Target, the NEDD8-like protein RUB1 of Saccharomyces cerevisiae: MIVKVKTLTGKEISVELKESDLVYHIKELLEEKEGIPPSQQRLIFQGKQIDDKLTVTDAHLVEGMQLHLVLTLRGG

Starting antibody Fv: VH: EVQLVQSGAEVKKPGSSVKVSCKASGGTFSSDAISWVRQAPGQGLEWMGAIVPLFGYRNYAQKFQGRVTITADESTSTAYMELSSLRSEDTAVYYCARSQIPFDAFDYWGQGTLVTVSS VL: NFMLTQPHSVSESPGKTVTISCTRSSGSIGLSYVQWYQQRPGSAPTTVIYEDSKRPSGVPDRFSGSIDSSSNSASLTISGLKTEDEADYYCQSFDSSTEGFVFGGGTKLTVL

Predicted complex (target, then binder):
């Protein structure tokens, strides 16, 4: 499935996921595409931070869903 | 602990502009979201817009689009809200408020700045 | 894009429990976190509930927040009501379609 990630600079990044992937895998794909370490990434849907430890299925991610990527200055 | 200190009260004429400052201390500032919220006398809270300085992110409520400009100076940890073409209906207390994570709850509020627009 | 509706005023006696509702006009209330802010006369707001039901440090546990999917609403509940709780209360939620915040109209709590 394809999920869209929008940054605060307005850039939109498409990531391809399998239902069995962890949400954390989105952060790994974004590191690969944008060079941002996962520890500096926060993924937000509708103002709620998404739990990295959930699978795509358990987080209820669907085709074409838009997430926000917010970066932090502190890793973690 | 984060503290937000705003500039003092202002009296303005219709058609002019006002620029309110919000100096932050004790936080990261650059990665924080600073929102501006106003409250007309006897009325509720109204979100005007926000800035996240590090990313150049700015967003304004539709009602204020074209009249409001929100800026920041990272070297002084200060956010600004400028409202132009003032009307009597813009008489309100203007607050800044911080979210540590953009799109999240406000955890600290400034003391408020009264702007009075009188003819 | 959506509105949050609160009763204009509520009142109750000291020691009793009051509930203030916040109903979302479109889309599920559960899509975004709901915050509650307390504003005493002449003062800036302060946060009493965030992330639906969490209390900031220093907020008494007699303040609680909840979500009711069936009525599409959030509630602020204040038990053991004290005269110092007399204030205006605002709910707030994030609107992802505008990337902005929506406040409820506010509720004046009177403690008789």
């Amino acid at each position: 499935m394809i999920v869209k990630v929008k940054t605060l600079t307005g850039k939109e990044i498409s990531v391809e996921l399998k239902e069995s992937d962890l949400v954390y895998h989105i952060k790994e794909l974004l590191e690969e595409k944008e060079g941002i370490p996962p520890s500096q990434q926060r993924l937000i849907f509708q103002g709620k931070q998404i739990d990295d430890k959930l699978t795509v299925t358990d987080a209820h991610l669907v085709e074409g869903m838009q997430l926000h990527l917010v970066l932090t200055l502190r890793g973690g | 602990e984060v503290q937000l200190v705003q500039s003092g009260a202002e009296v303005k004429k219709p058609g002019s502009s006002v620029k309110v400052s919000c100096k932050a201390s004790g936080g990261t500032f650059s990665s924080d979201a600073i929102s501006w919220v106003r409250q007309a006398p006897g009325q509720g809270l109204e979100w005007m817009g926000a800035i996240v300085p590090l990313f150049g992110y700015r967003n304004y409520a539709q009602k204020f689009q074209g009249r409001v400009t929100i800026t920041a100076d990272e070297s002084t940890s200060t956010a600004y809200m400028e409202l132009s073409s003032l009307r009597s209906e813009d008489t309100a207390v203007y607050y800044c408020a911080r979210s540590q994570i953009p799109f999240d709850a406000f955890d600290y509020w400034g003391q408020g700045t009264l702007v009075t627009v009188s003819s | 894009n959506f509105m949050l509706t609160q009763p204009h005023s509520v009142s109750e006696s000291p020691g009793k429990t009051v509930t203030i509702s916040c109903t979302r006009s479109s889309g599920s209330i559960g899509l975004s976190y709901v915050q509650w802010y307390q504003q005493r006369p002449g003062s800036a707001p302060t946060t009493v509930i965030y992330e639906d039901s969490k209390r900031p440090s220093g907020v008494p546990d007699r303040f609680s927040g909840s979500i009711d999917s069936s009525s599409n609403s959030a509630s602020l509940t204040i038990s053991g009501l004290k005269t110092e709780d007399e204030a205006d209360y605002y709910c707030q939620s994030f609107d992802s379609s505008t990337e902005g915040f929506v406040f409820g109209g506010g509720t004046k709590l009177t403690v008789l």

All structures and binding outcomes here were computed, not measured. Binder residues are marked HC (heavy chain) or LC (light chain) and numbered sequentially along each chain; unmarked residues are the target's.

The site combined a hydrophobic patch (L8, I44, H68, V70, L71) with the more polar Q46–K48 loop. At the start, CDR-H2 and CDR-H3 gathered around L8, while CDR-L1 and CDR-L3 held the polar loop.

## Design 1

HC Q100→E with LC L31→I was evaluated, and the result was predicted to bind about as tightly as the starting Fv, which remained the running best. HC E100 formed a salt bridge with R74 where glutamine had no steady contact, and HC T28 gained a hydrogen bond to R74. LC I31 settled against F45 and Q46, which leucine had only grazed. Lost packing at L73, G47 and H68 may have offset these gains.

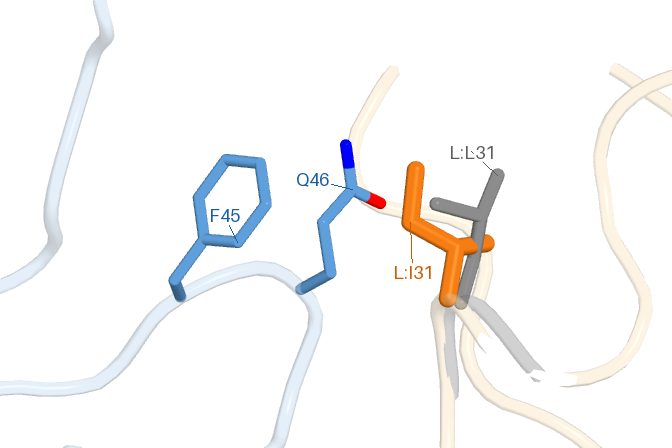
LC L31→I beside F45 and Q46, with the old side chain gray, the new one orange and target residues blue. These views use one predicted model apiece and draw its polar contacts as dashes; the text goes by what most predictions agree on, which may be fewer bonds.

## Design 2

For LC L31→I with LC E99→D, predicted binding was up, making this the running best. LC I31 rested against Q46. The shorter LC D99 kept the hydrogen bond to H68 but gave up packing there and the K6 salt bridge. HC I101 shifted from R42 to I44 and V70, HC F55 reached T9, and HC S31 lost its packing against L73. Better coverage of the hydrophobic patch may explain the gain, though neither edit was tested alone.

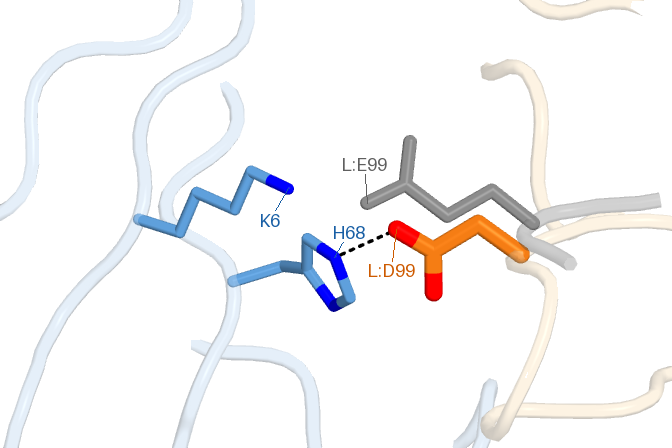
LC E99→D with target K6 and H68.

## Design 3

With HC F55→Y, the binder's expected affinity rose, and the edit was carried forward. Both rings lay against L8 and T9 from CDR-H2, so the contacts did not explain the benefit of the added hydroxyl.

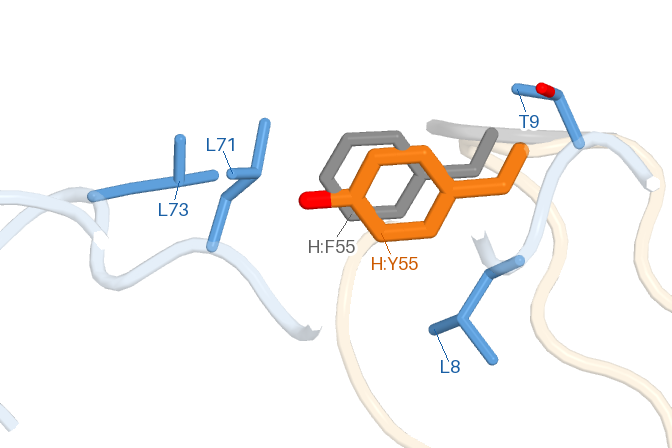
HC F55→Y with target L8, T9, L71 and L73.

## Design 4

Computed for LC F94→N: far weaker binding than the running best. The CDR-L3 phenylalanine had covered Q46 and G47, and with asparagine the complex could not be modelled reliably. Glycine leaves backbone exposed, which probably suits a broad ring better than a small amide.

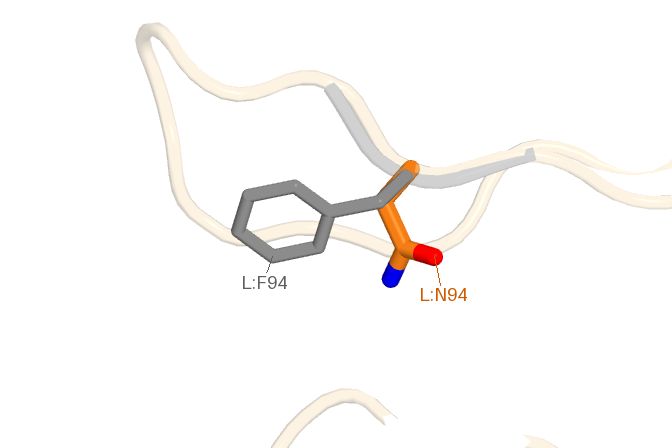
LC F94→N, with the old binder overlaid on the new pose and no target residue near enough to draw.

## Design 5

According to the structural model, HC F103→A greatly decreased binding. This CDR-H3 ring had spanned L8, I44, H68 and V70, and no dependable pose emerged without it. A methyl group presumably could not fill the middle of the patch.

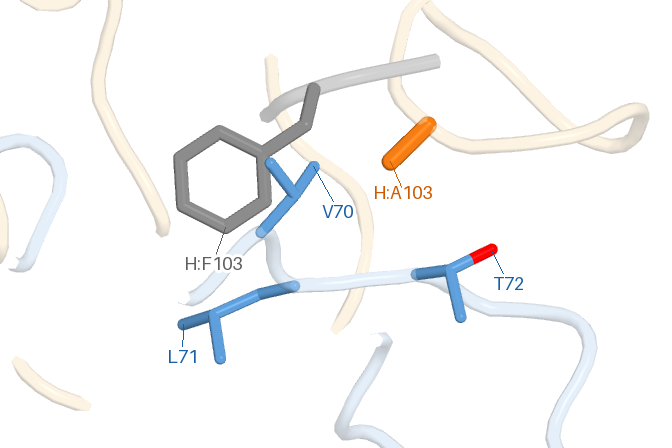
HC F103→A with target V70, L71 and T72, the old binder overlaid on the new pose.

## Design 6

For this binder, HC Y55→F with LC G30→S severely hindered predicted binding. HC F55 kept L8 but traded T9 for L71, while LC S30 preserved the backbone hydrogen bond to K48. HC I101 slid from I44 and V70 back to R42, HC P102 moved from L8 to V70, and HC S31 regained L73. This rearrangement may have been the cost, but it could not be assigned to either edit.

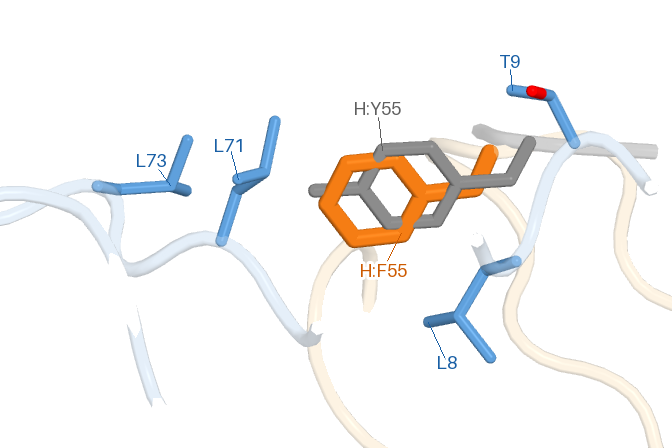
HC Y55→F with target L8, T9, L71 and L73.

## Design 7

The combination of HC Y55→V, HC P102→V, HC F103→N and LC F94→A was predicted to give a far looser binder than the running best. The three original HC residues had all touched L8, and LC F94 had covered the polar loop. The new binder could not be placed with confidence, plausibly because three interface aromatics vanished together.

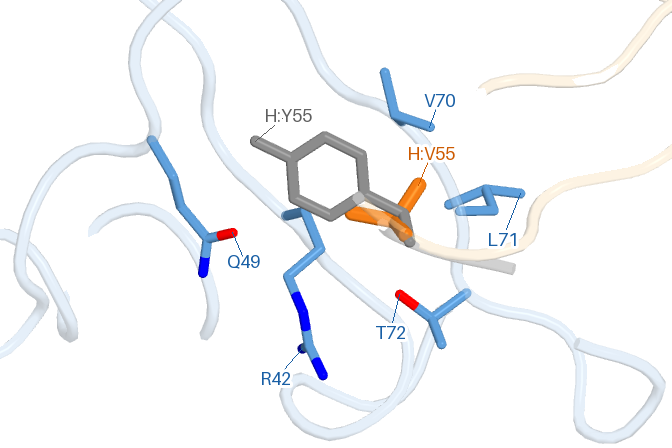
HC Y55→V with target R42, Q49, V70, L71 and T72, the old binder overlaid on the new pose.

## Design 8

For HC D32→Y with HC P53→A, predicted binding was roughly flat, and the running best stood. Neither position, in CDR-H1 and CDR-H2 respectively, steadily touched the target before or after. HC F103 lost contact with I44 and V70 at no evident cost.

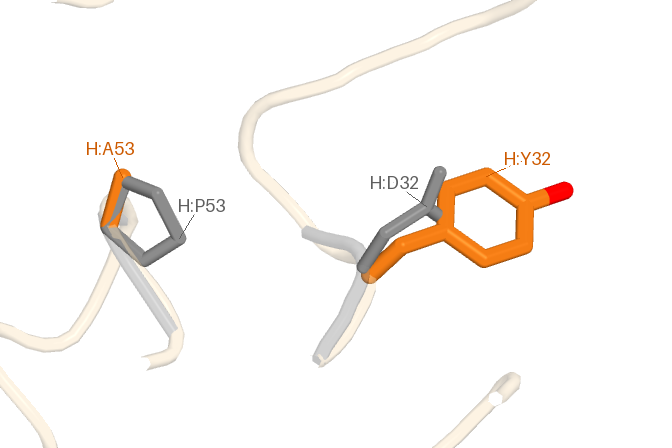
HC D32→Y and HC P53→A, with no target residue near enough to draw.

## Design 9

With HC S31→I and HC F103→Y, expected affinity held about steady, and neither edit was kept. Isoleucine packed against L73, which serine had only brushed. HC Y103 retained L8, I44 and H68 but not V70. A second aromatic thus seemed tolerable there, although a gain and a loss may have cancelled.

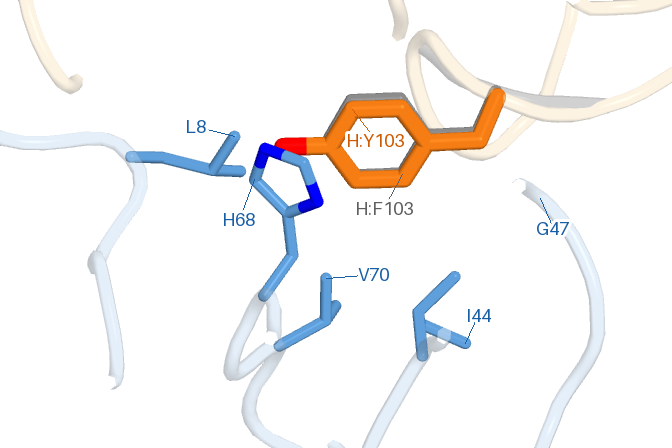
HC F103→Y with target L8, I44, G47, H68 and V70.

## Design 10

Computed for HC I101→V with LC S32→Q: much weaker binding. HC I101 had lain against I44 and V70, and LC S32 had hydrogen-bonded to the Q46 backbone. Glutamine may have been too long for that close approach, but the new pose was uncertain and the edits were not separated.

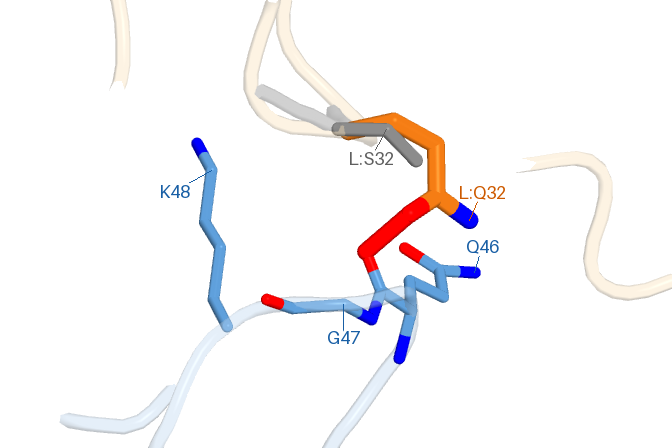
LC S32→Q with target Q46, G47 and K48.

## Design 11

According to the model, HC Y57→F sharply decreased binding and left no trustworthy pose. The CDR-H2 tyrosine had leaned on L8, as phenylalanine could in principle also do. The hydroxyl apparently mattered, but the contacts did not show why.

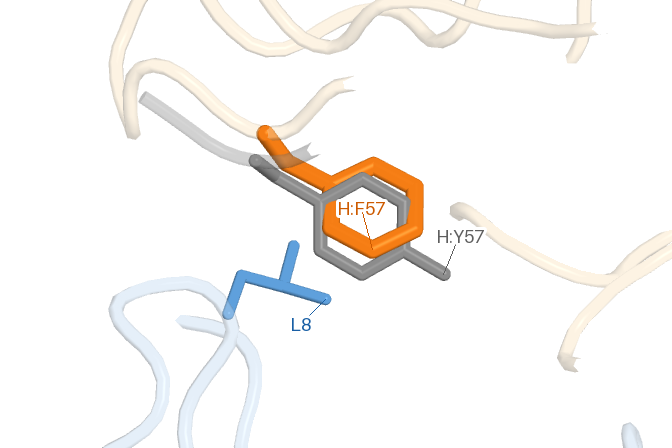
HC Y57→F with target L8.

## Design 12

Together, HC Y57→F, HC P102→I, HC F103→M and LC F94→I badly hindered predicted binding. They replaced three partners of L8 and the ring over Q46 and G47, and no convincing complex resulted. Hydrophobic character alone seemed insufficient, although HC Y57→F by itself had already caused a large loss.

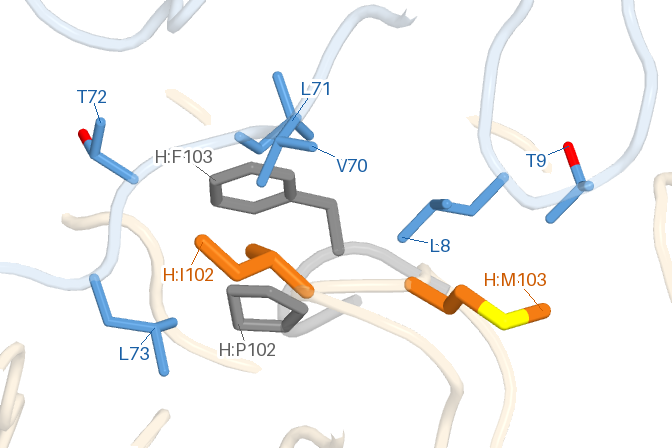
HC F103→M and HC P102→I with target L8, T9 and V70–L73, the old binder overlaid on the new pose.

## Design 13

LC F94→Q was evaluated, and the result was a far looser predicted binder than the running best, with an unreliable pose. Like asparagine, the longer amide apparently could not replace a ring against Q46 and G47.

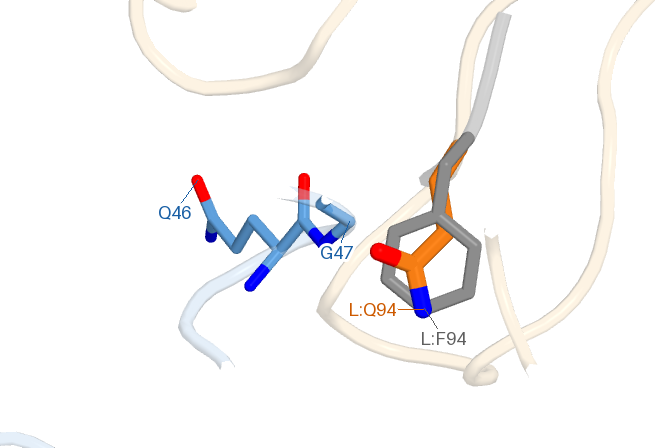
LC F94→Q with target Q46 and G47.

## Design 14

For HC P53→A, HC Y55→F, HC I101→N and HC A105→Y, predicted binding was slightly up, giving a new running best. HC F55 held L8 and T9 and added L71, while HC V52 gained contact with L8. HC N101 kept V70 but lost I44. HC positions 53 and 105 made no steady contact before or after. Closer CDR-H2 packing may have helped, but no single edit could be credited.

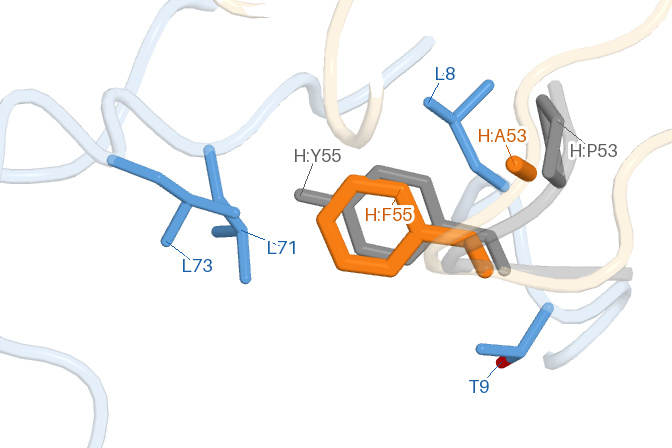
HC Y55→F and HC P53→A with target L8, T9, L71 and L73.

## Final design

Design 14 was the overall best: VH: EVQLVQSGAEVKKPGSSVKVSCKASGGTFSSDAISWVRQAPGQGLEWMGAIVALFGYRNYAQKFQGRVTITADESTSTAYMELSSLRSEDTAVYYCARSQNPFDYFDYWGQGTLVTVSS VL: NFMLTQPHSVSESPGKTVTISCTRSSGSIGISYVQWYQQRPGSAPTTVIYEDSKRPSGVPDRFSGSIDSSSNSASLTISGLKTEDEADYYCQSFDSSTDGFVFGGGTKLTVL

It carried HC P53→A, HC I101→N, HC A105→Y, LC L31→I and LC E99→D. It was predicted to bind far better than the start, with moderate confidence in the modelled interface.

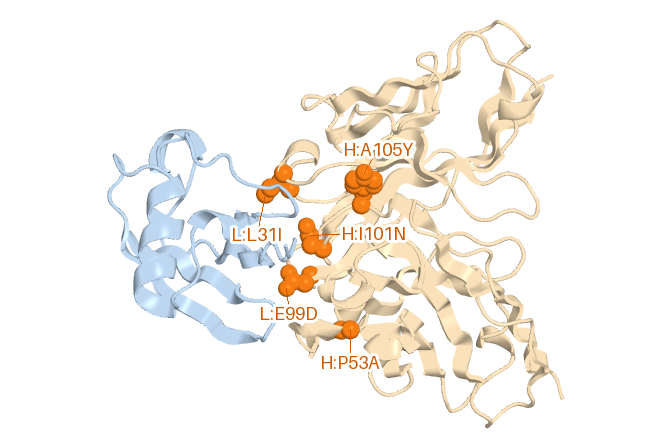
The final complex, with the target pale blue, the binder pale orange and side chains that differ from the start as orange spheres.

The predictions favored aromatic rings on both parts of the site. On the hydrophobic patch, that meant phenylalanine or perhaps tyrosine at HC 103, tyrosine at HC 57, and either ring at HC 55 depending on the accompanying edits. HC V52 and HC P102 completed the enclosure of L8.

At the polar loop, the favored arrangement was LC F94 over Q46 and G47, isoleucine at LC 31, and small hydrogen-bonding residues at LC 30 and LC 32, the latter two changed only alongside other edits. LC D99 held H68, and the K6 salt bridge appeared dispensable. The clearest things to avoid were shrinking HC F103 to alanine, putting an amide at LC 94 and removing the hydroxyl of HC Y57.